Engineer: The target is a DUF6881 domain-containing protein from Jatrophihabitans sp. GAS493, possibly just one domain of it: MPIVPVHFIAHWHHDDPNDPIRIYEEVGDDRTELRKVEEFRDGTLARADSINDGPTSLTWEPMPDIVEIEDQPDFSVELISAEQFEATWTQASDPVL

The starting binder is a nanobody: QVQLQESGGGLVQAGDSLRLSCAASGRTESLYFIGWFRQAPGKEREFVAGIFWRSDRPHYADFVKGRFTISRDNVKNTVYLQMNSLKPEDTAVYYCAASRSHFFVDSSSAYQYWGQGTQVTVSS

Backbone model:
Amino acid sequence: MPIVPVHFIAHWHHDDPNDPIRIYEEVGDDRTELRKVEEFRDGTLARADSINDGPTSLTWEPMPDIVEIEDQPDFSVELISAEQFEATWTQASDPVL
Amino acid sequence: QVQLQESGGGLVQAGDSLRLSCAASGRTESLYFIGWFRQAPGKEREFVAGIFWRSDRPHYADFVKGRFTISRDNVKNTVYLQMNSLKPEDTAVYYCAASRSHFFVDSSSAYQYWGQGTQVTVSS
Repeated sequence: MPIVPVHFIAHWHHDDPNDPIRIYEEVGDDRTELRKVEEFRDGTLARADSINDGPTSLTWEPMPDIVEIEDQPDFSVELISAEQFEATWTQASDPVL
Repeated sequence: QVQLQESGGGLVQAGDSLRLSCAASGRTESLYFIGWFRQAPGKEREFVAGIFWRSDRPHYADFVKGRFTISRDNVKNTVYLQMNSLKPEDTAVYYCAASRSHFFVDSSSAYQYWGQGTQVTVSS
């Protein structure tokens, strides 16, 4: 059965360098987190999928829907295309500069 | 695997204070948020307060209204909930929970690891 993932950026508004400011998400229609990229204020990217992770990892539980994410303080959500997600995903595969 | 152990519950009078502790052990480096939920008899479990694991930024439910303060001792991997000006409606079992997700700090479904709970009873 084909699954058409949803892609979005959760913008996380805060001043702390230890948490990401953008979280790029690829989520299945069953709300499974398939891939993600965390972007930090200094431009550093960390990524994870079901096989490979590093300083970040995927959740085991179904992801909340976008409305639930936006109800949290300091979050806003921007839908993006699969192409936009893939570009960021590919960028995150490089060593941290 | 993460293990959580609550302590500090008890029976107090209205207006009193209590300090709850949640000690985390195991693979705590995979966590993003640790929080407190409570459940009164006959009610649904509700979020109380939490703290972002990397940045130590607190997040509070609206009903807290500054009466509770959450903090963390990073050396001991322990999160504290200081509860002041306690009211009878604060009576509940308080659970510590830990999440591997940033997003749903208010929802119990976002938490993979749970403590056994500690009873807080506030008499009038």

Where does it sit?

Analyst: All structures and binding outcomes here are computed predictions, with nothing measured in an assay. Numbering is sequential along each chain and follows no antibody scheme. The binder's CDR3 covers a hydrophobic patch that includes target W12, I23, M63, I69 and F75, and reaches the loop around T59. CDR2 faces the target's acidic D16 and D19, while CDR1 meets its E38 and T56.

Engineer: The first trial is S30T with H102Y. Binder S30 in CDR1 has no steady contact, while H102 in CDR3 lies against target W12, P20 and I23 and hydrogen-bonds to E38. What happens?

Analyst: The modelled interaction gets stronger, so this becomes the baseline, the best design so far, on which further replacements are made. Y102 keeps those contacts and adds a hydrogen bond to target K36, while T30 grazes target S57. The larger ring may fill the patch better, though neither replacement is tested alone.

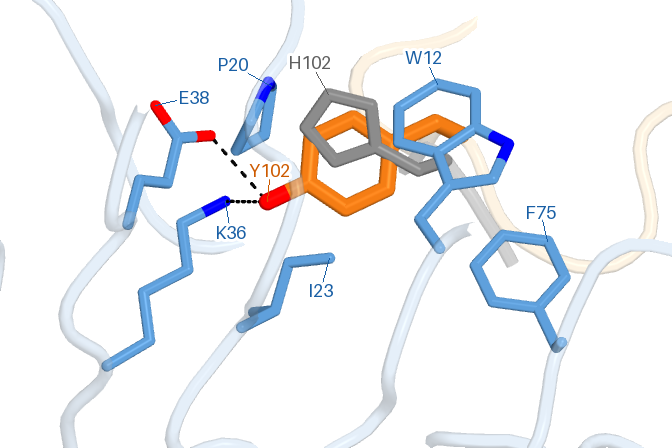
H102Y is shown with the old side chain gray, the new one orange, and target W12, P20, I23, K36, E38 and F75 blue. Here and below, any dashes link polar atoms that lie close in one sampled model; the text counts only contacts that most of the models share.

Engineer: What about R57W, F103I and S109N? Binder R57 in CDR2 touches target H14 and D16 and forms a salt bridge with D19. In CDR3, F103 nestles among target A10, I23, M63, I69 and F75, and S109 brushes target E61.

Analyst: They are expected to hurt, and the baseline stays. No reliable pose emerges, so the new contacts are unknown. Losing the salt bridge or shrinking the hydrophobic anchor could be responsible.

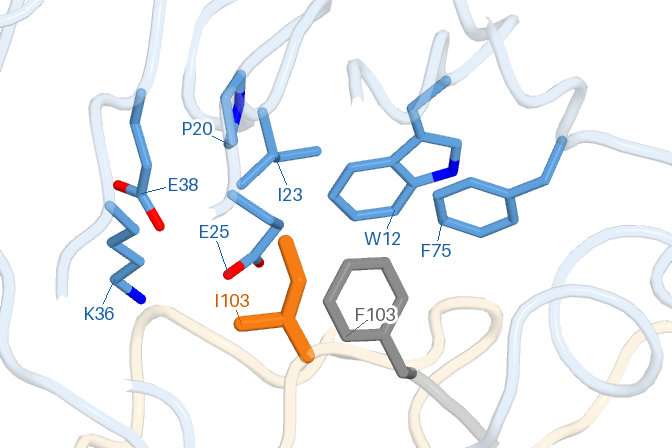
F103I is shown among target W12, P20, I23, E25, K36, E38 and F75.

Engineer: Take R100H and A110Q in CDR3. R100 hydrogen-bonds to target S57 and the L58 backbone and leans on W60. Binder A110 has no steady partner.

Analyst: The modelled interaction strengthens, and both are kept. H100 rests on target T59, Q110 bonds to the target's P62 backbone and touches P64, and binder F103 also reaches that proline. Glutamine's longer reach plausibly contributes, but its share is not isolated.

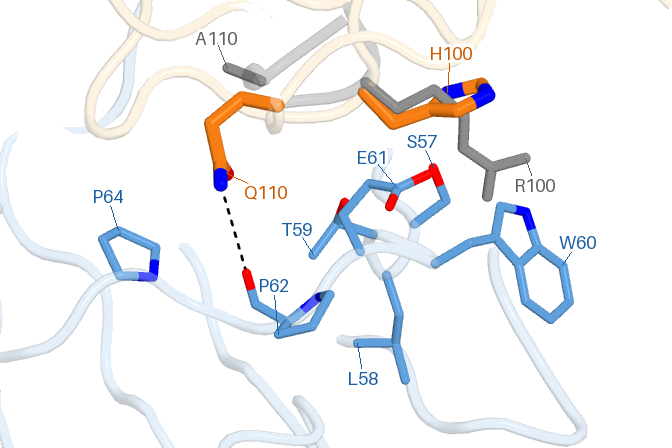
R100H and A110Q appear beside target S57 through P62, and P64.

Engineer: And Q112D alone? This CDR3 glutamine hydrogen-bonds to target T59 and lies against E61.

Analyst: The prediction is essentially unchanged, so Q112 stays. Aspartate keeps the bond to target T59 and touches W60, but sits near the negative E61. Gains and repulsion may cancel.

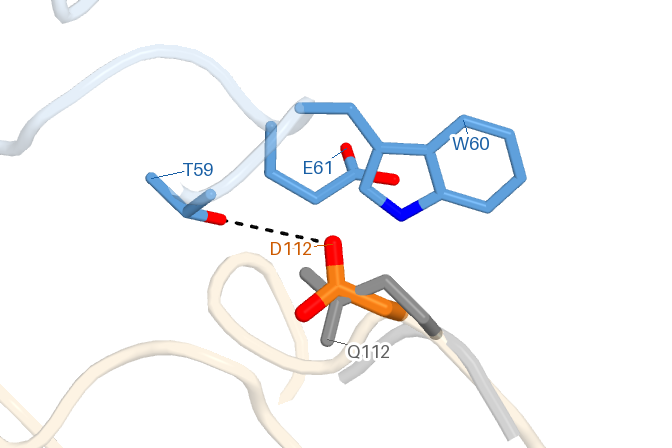
Q112D is shown with target T59, W60 and E61.

Engineer: How do D56G, F104L and V105I fare? Binder D56 in CDR2 has no steady contact. In CDR3, F104 rests on target P64 and E68 and bonds through its backbone to target Q72, which V105 skims.

Analyst: The modelled interaction holds level, and none is kept. L104 retains the ring's contacts and also leans on target Q72, while G56 stays free and I105 marginal. Position 104 apparently does not need an aromatic ring.

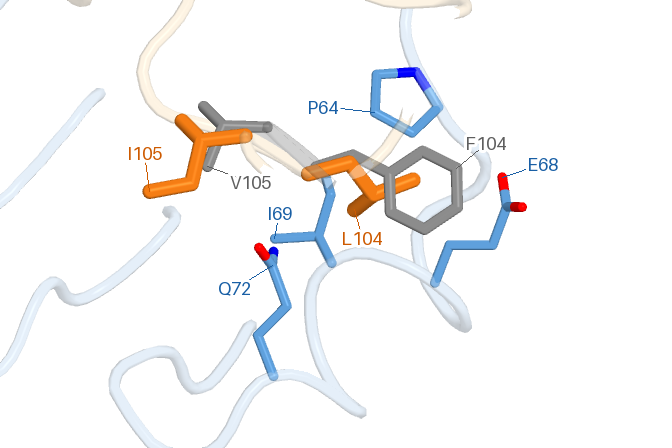
F104L and V105I appear near target P64, E68, I69 and Q72.

Engineer: Next are R57F and Y102W. Binder R57 has its salt bridge to target D19, and Y102 contacts target W12, P20, I23 and E38.

Analyst: The modelled interaction gets far weaker, and both are dropped. The pose shifts, with F57 landing on target D74 and W102 moving onto target A10, I23, E25, I69 and F75, largely the pocket of binder F103. Tryptophan may crowd its neighbour, and the lost salt bridge may let CDR2 slide.

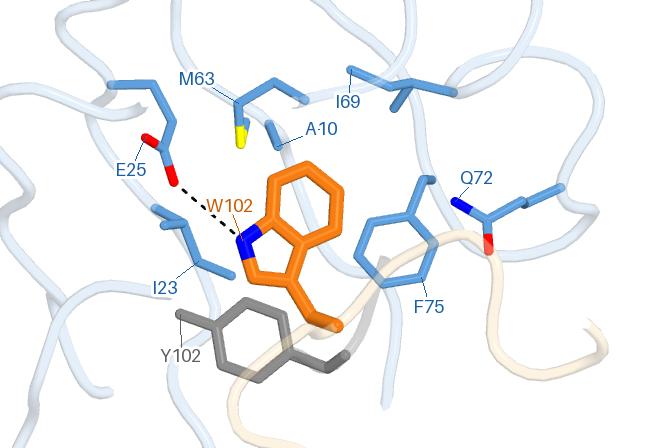
Y102W is shown among target A10, I23, E25, M63, I69, Q72 and F75.

Engineer: What does F104H do by itself? The phenylalanine touches target P64 and E68, with its backbone bonded to Q72.

Analyst: It is expected to help and joins the baseline. Histidine makes the same contacts, and binder Y32 loses a hydrogen bond to target K36, so the contacts do not explain the gain.

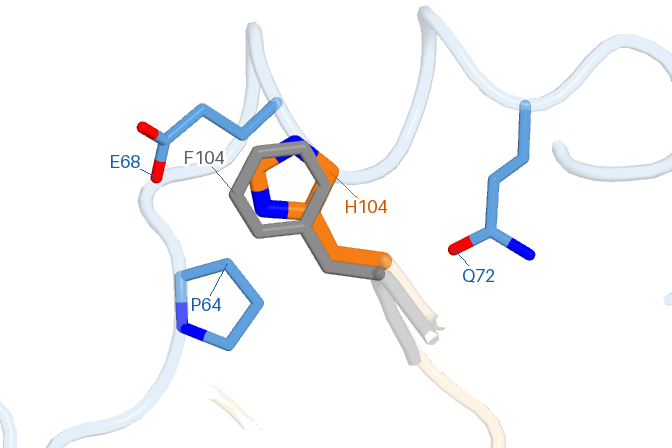
F104H appears beside target P64, E68 and Q72.

Engineer: Then E29F with H104L? Binder E29 in CDR1 has no steady partner, and H104 meets target P64, E68 and Q72.

Analyst: Little changes in the prediction, and the baseline stands. F29 finds no partner either, and L104 meets the same three target residues. That surface seems to accept quite different side chains.

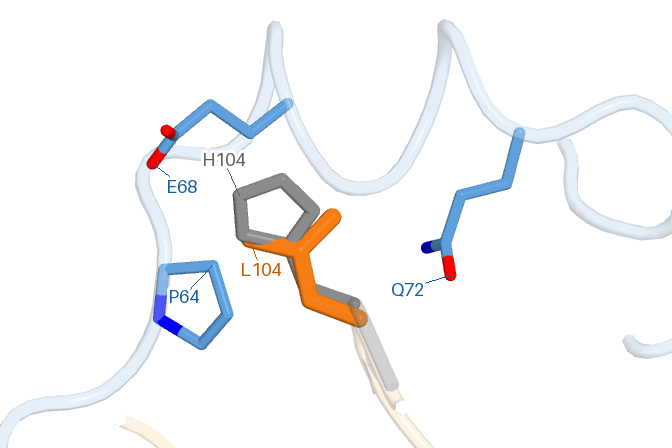
H104L is shown with target P64, E68 and Q72.

Engineer: Consider S101G. This CDR3 serine makes only faint contact with target T59.

Analyst: It is expected to hurt badly, so serine stays. The binder changes pose, the G101 backbone bonds to target Q72, and binder Y32 loses its bonds to target T56 and S57. Glycine's flexibility probably unsettles the loop that presents binder Y102 and F103. A residue can matter with hardly any contact of its own.

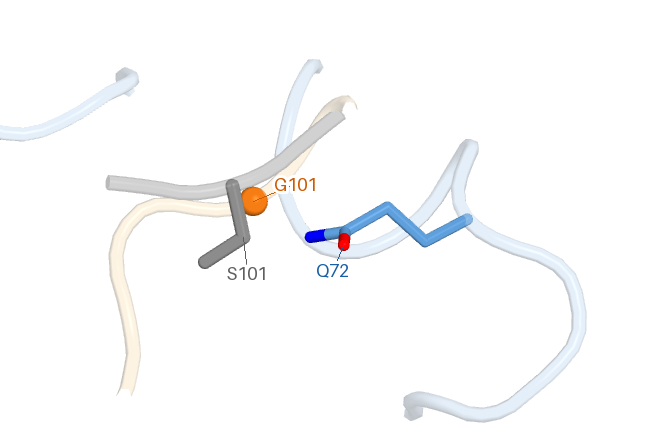
S101G is shown near target Q72, with the two binders superimposed.

Engineer: What of S55F, R57K, F103W and H104R together? Binder S55 touches target D16 and, like R57, bonds to target D19. F103 fills the hydrophobic pocket, and H104 lies against target P64 and E68.

Analyst: The modelled interaction is much weaker, and all are discarded. The binder cannot be placed with confidence. Disrupted bonds to target D19 or an overfilled pocket are plausible causes, but they cannot be separated.

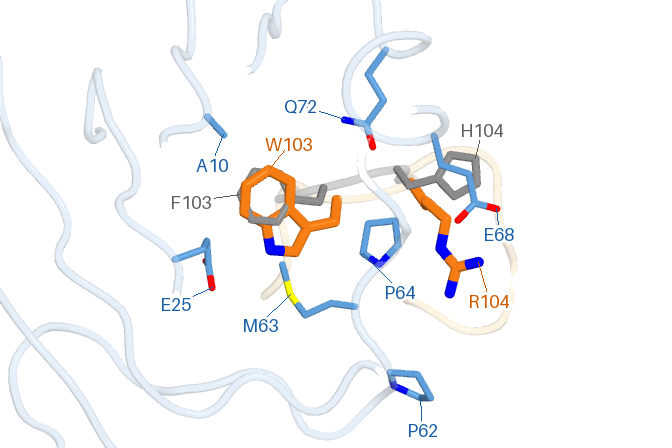
F103W and H104R appear with target A10, E25, P62, M63, P64, E68 and Q72.

Engineer: Now Y32T, R54K and Y111R. Y32 in CDR1 hydrogen-bonds to target T56 and the S57 backbone, R54 in CDR2 forms a salt bridge with target E38, and Y111 in CDR3 has no steady contact.

Analyst: This set is expected to help and becomes the baseline. T32 has no steady contact, K54 bonds to the target's P55 backbone, and R111 brushes target E61. Binder T30 settles against target P55, T56 and S57, although several other contacts go, including Y102's bond to target E38. A smaller residue 32 may let CDR1 sit closer, and added positive charge may suit this acidic target.

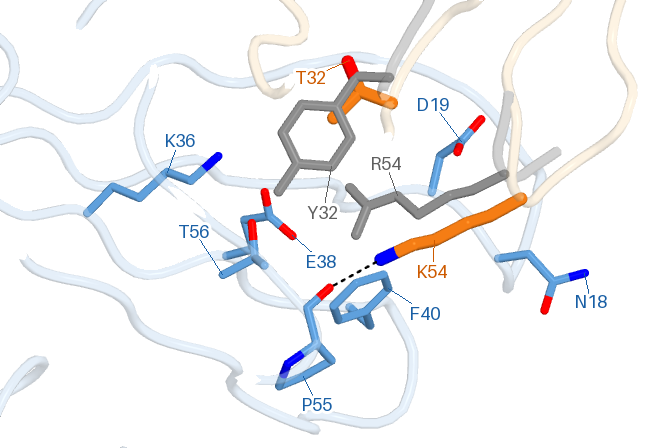
R54K and Y32T are shown with target N18, D19, K36, E38, F40, P55 and T56.

Engineer: How about H104G, S109N, Q110G and Q112V, all in CDR3? H104 contacts target P64, E68 and Q72, and S109 grazes target E61. Q110 holds target P62 and P64, and Q112 rests on target T59 and W60.

Analyst: The modelled interaction weakens sharply, leaving the baseline in place. There is no trustworthy pose to inspect. The glycines remove contacting side chains and may loosen the loop, though no single replacement can be blamed.

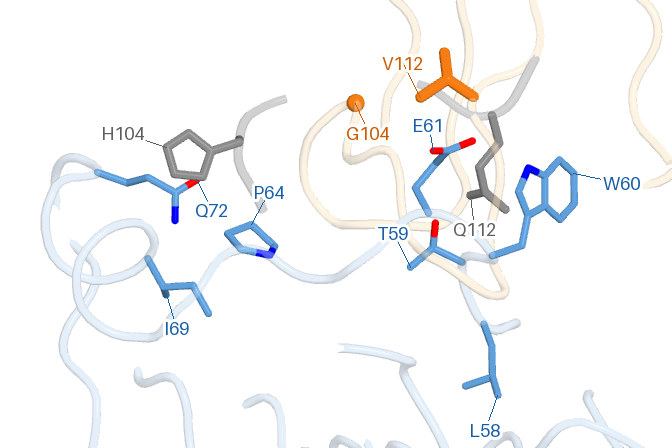
H104G and Q112V are overlaid near target L58 through E61, P64, I69 and Q72.

Engineer: And the reversal R111Y? The arginine only skims target E61.

Analyst: It is expected to hurt, so R111 remains. Tyrosine skims the same residue, with small contact changes elsewhere. This trial isolates position 111, and suggests that arginine contributes through longer-range attraction to the acidic surface.

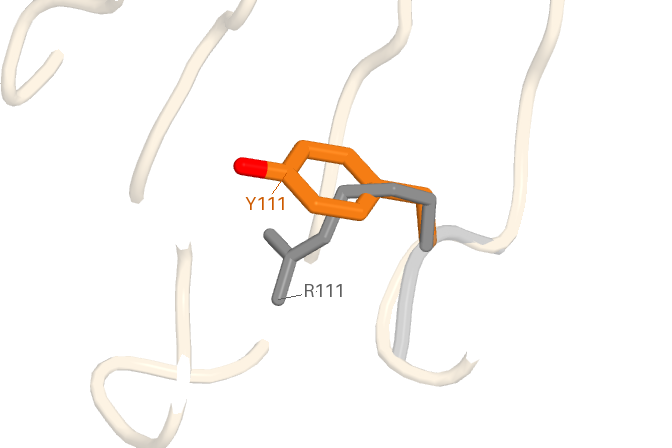
R111Y is shown with no target residue near enough to draw.

Engineer: Take T32A, K54R, H104L and V105I. Binder T32 has no steady contact, and K54 bonds to the target's P55 backbone. H104 meets target P64, E68 and Q72, and V105 grazes that glutamine.

Analyst: The modelled interaction gets stronger, and all four carry forward. R54 lies against target N18 and F40, L104 keeps the same neighbours, A32 stays free and I105 marginal. Binder Q112 gains a bond to the target's L58 backbone. L104 and I105 appear earlier in neutral trials, which hints at positions 32 or 54 without proving it.

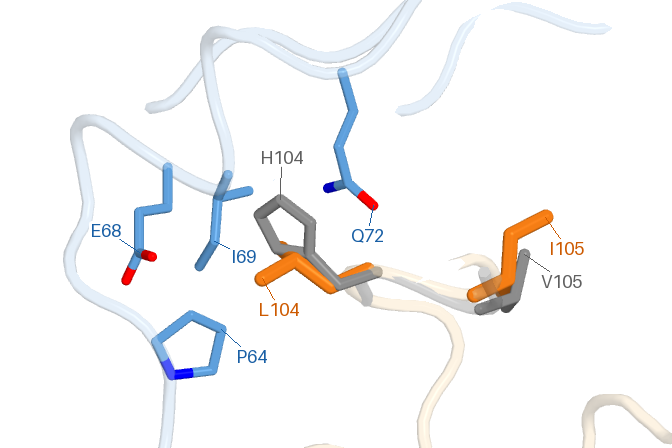
H104L and V105I appear beside target P64, E68, I69 and Q72.

Engineer: What does S109N do alone? The serine lightly touches target E61.

Analyst: Predicted binding is about the same, and serine stays. Asparagine makes the same faint contact, so the earlier losses involving S109N probably come from the accompanying replacements.

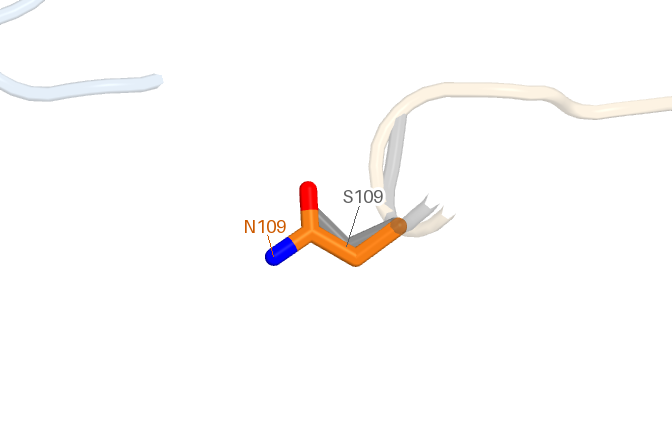
S109N is shown without target residues, none being close enough to draw.

Engineer: And S55E with Q112E? Binder S55 touches target D16 and hydrogen-bonds to D19. Q112 bonds to the target's L58 backbone and rests on T59 and W60.

Analyst: The pair weakens the modelled interaction and is not kept. E55 bonds to target N18 instead of D19 and sits near the negative D16, while E112 bonds to target T59. Repulsion at binder position 55 is the likelier cause, since aspartate at 112 is tolerated earlier.

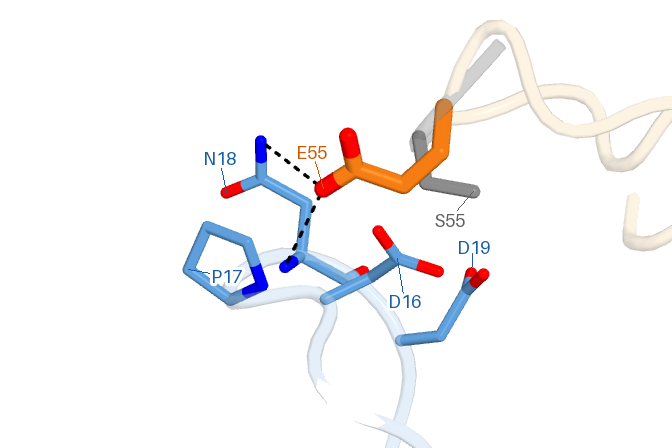
S55E appears against target D16, P17, N18 and D19.

Engineer: What about Y102T with S109G? Y102 covers target W12, P20 and I23, and S109 brushes target E61.

Analyst: They are expected to hurt, and the baseline holds. T102 reaches target W12 and I23 but not P20, G109 has no steady contact, and binder Q110 loses target P64. Threonine may be too small for the patch, though glycine could also loosen the loop.

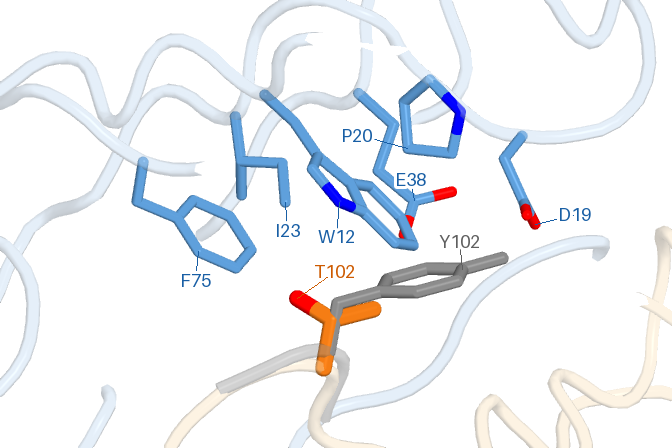
Y102T is shown among target W12, D19, P20, I23, E38 and F75.

Engineer: Which design is best overall?

Analyst: The one carrying S30T, Y32A, R100H, H102Y, F104L, V105I, A110Q and Y111R, with R54 restored. Its modelled interaction is far stronger than the start's, and its interface is confidently predicted: QVQLQESGGGLVQAGDSLRLSCAASGRTETLAFIGWFRQAPGKEREFVAGIFWRSDRPHYADFVKGRFTISRDNVKNTVYLQMNSLKPEDTAVYYCAASHSYFLIDSSSQRQYWGQGTQVTVSS

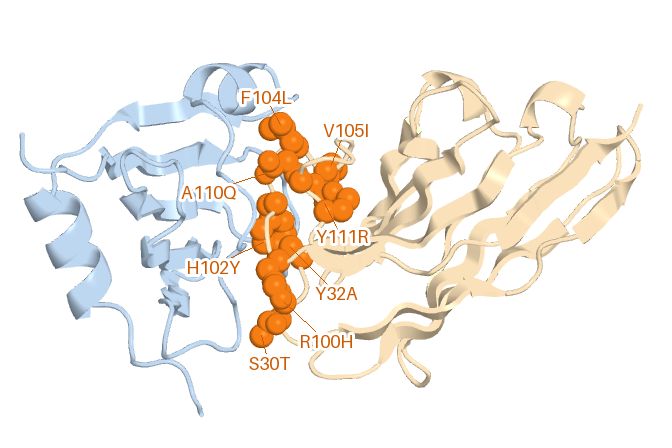
The final complex shows the target pale blue and the binder pale orange, with side chains that differ from the start as orange spheres.

Engineer: So what does this target want from a binder?

Analyst: The predictions favor an aromatic CDR3 core, with Y102 over target W12, P20 and I23, and F103 in the pocket lined by target A10, M63, I69 and F75. Binder S101 appears to support that core, and position 104 accepts leucine or histidine. In CDR2 they favor a small hydrogen-bond donor at 55 and arginine at 57, both facing target D19. Around the edge, binder T30 lies along target P55 to S57, glutamines at 110 and 112 bond to the target's backbone, and arginine is preferred over tyrosine at 111.

The clearest thing to avoid is glycine at binder position 101. Combined trials also argue, less directly, against resizing 102 or 103, putting aromatics at 57, placing an acid at 55, and stripping 104 and 110 to glycine.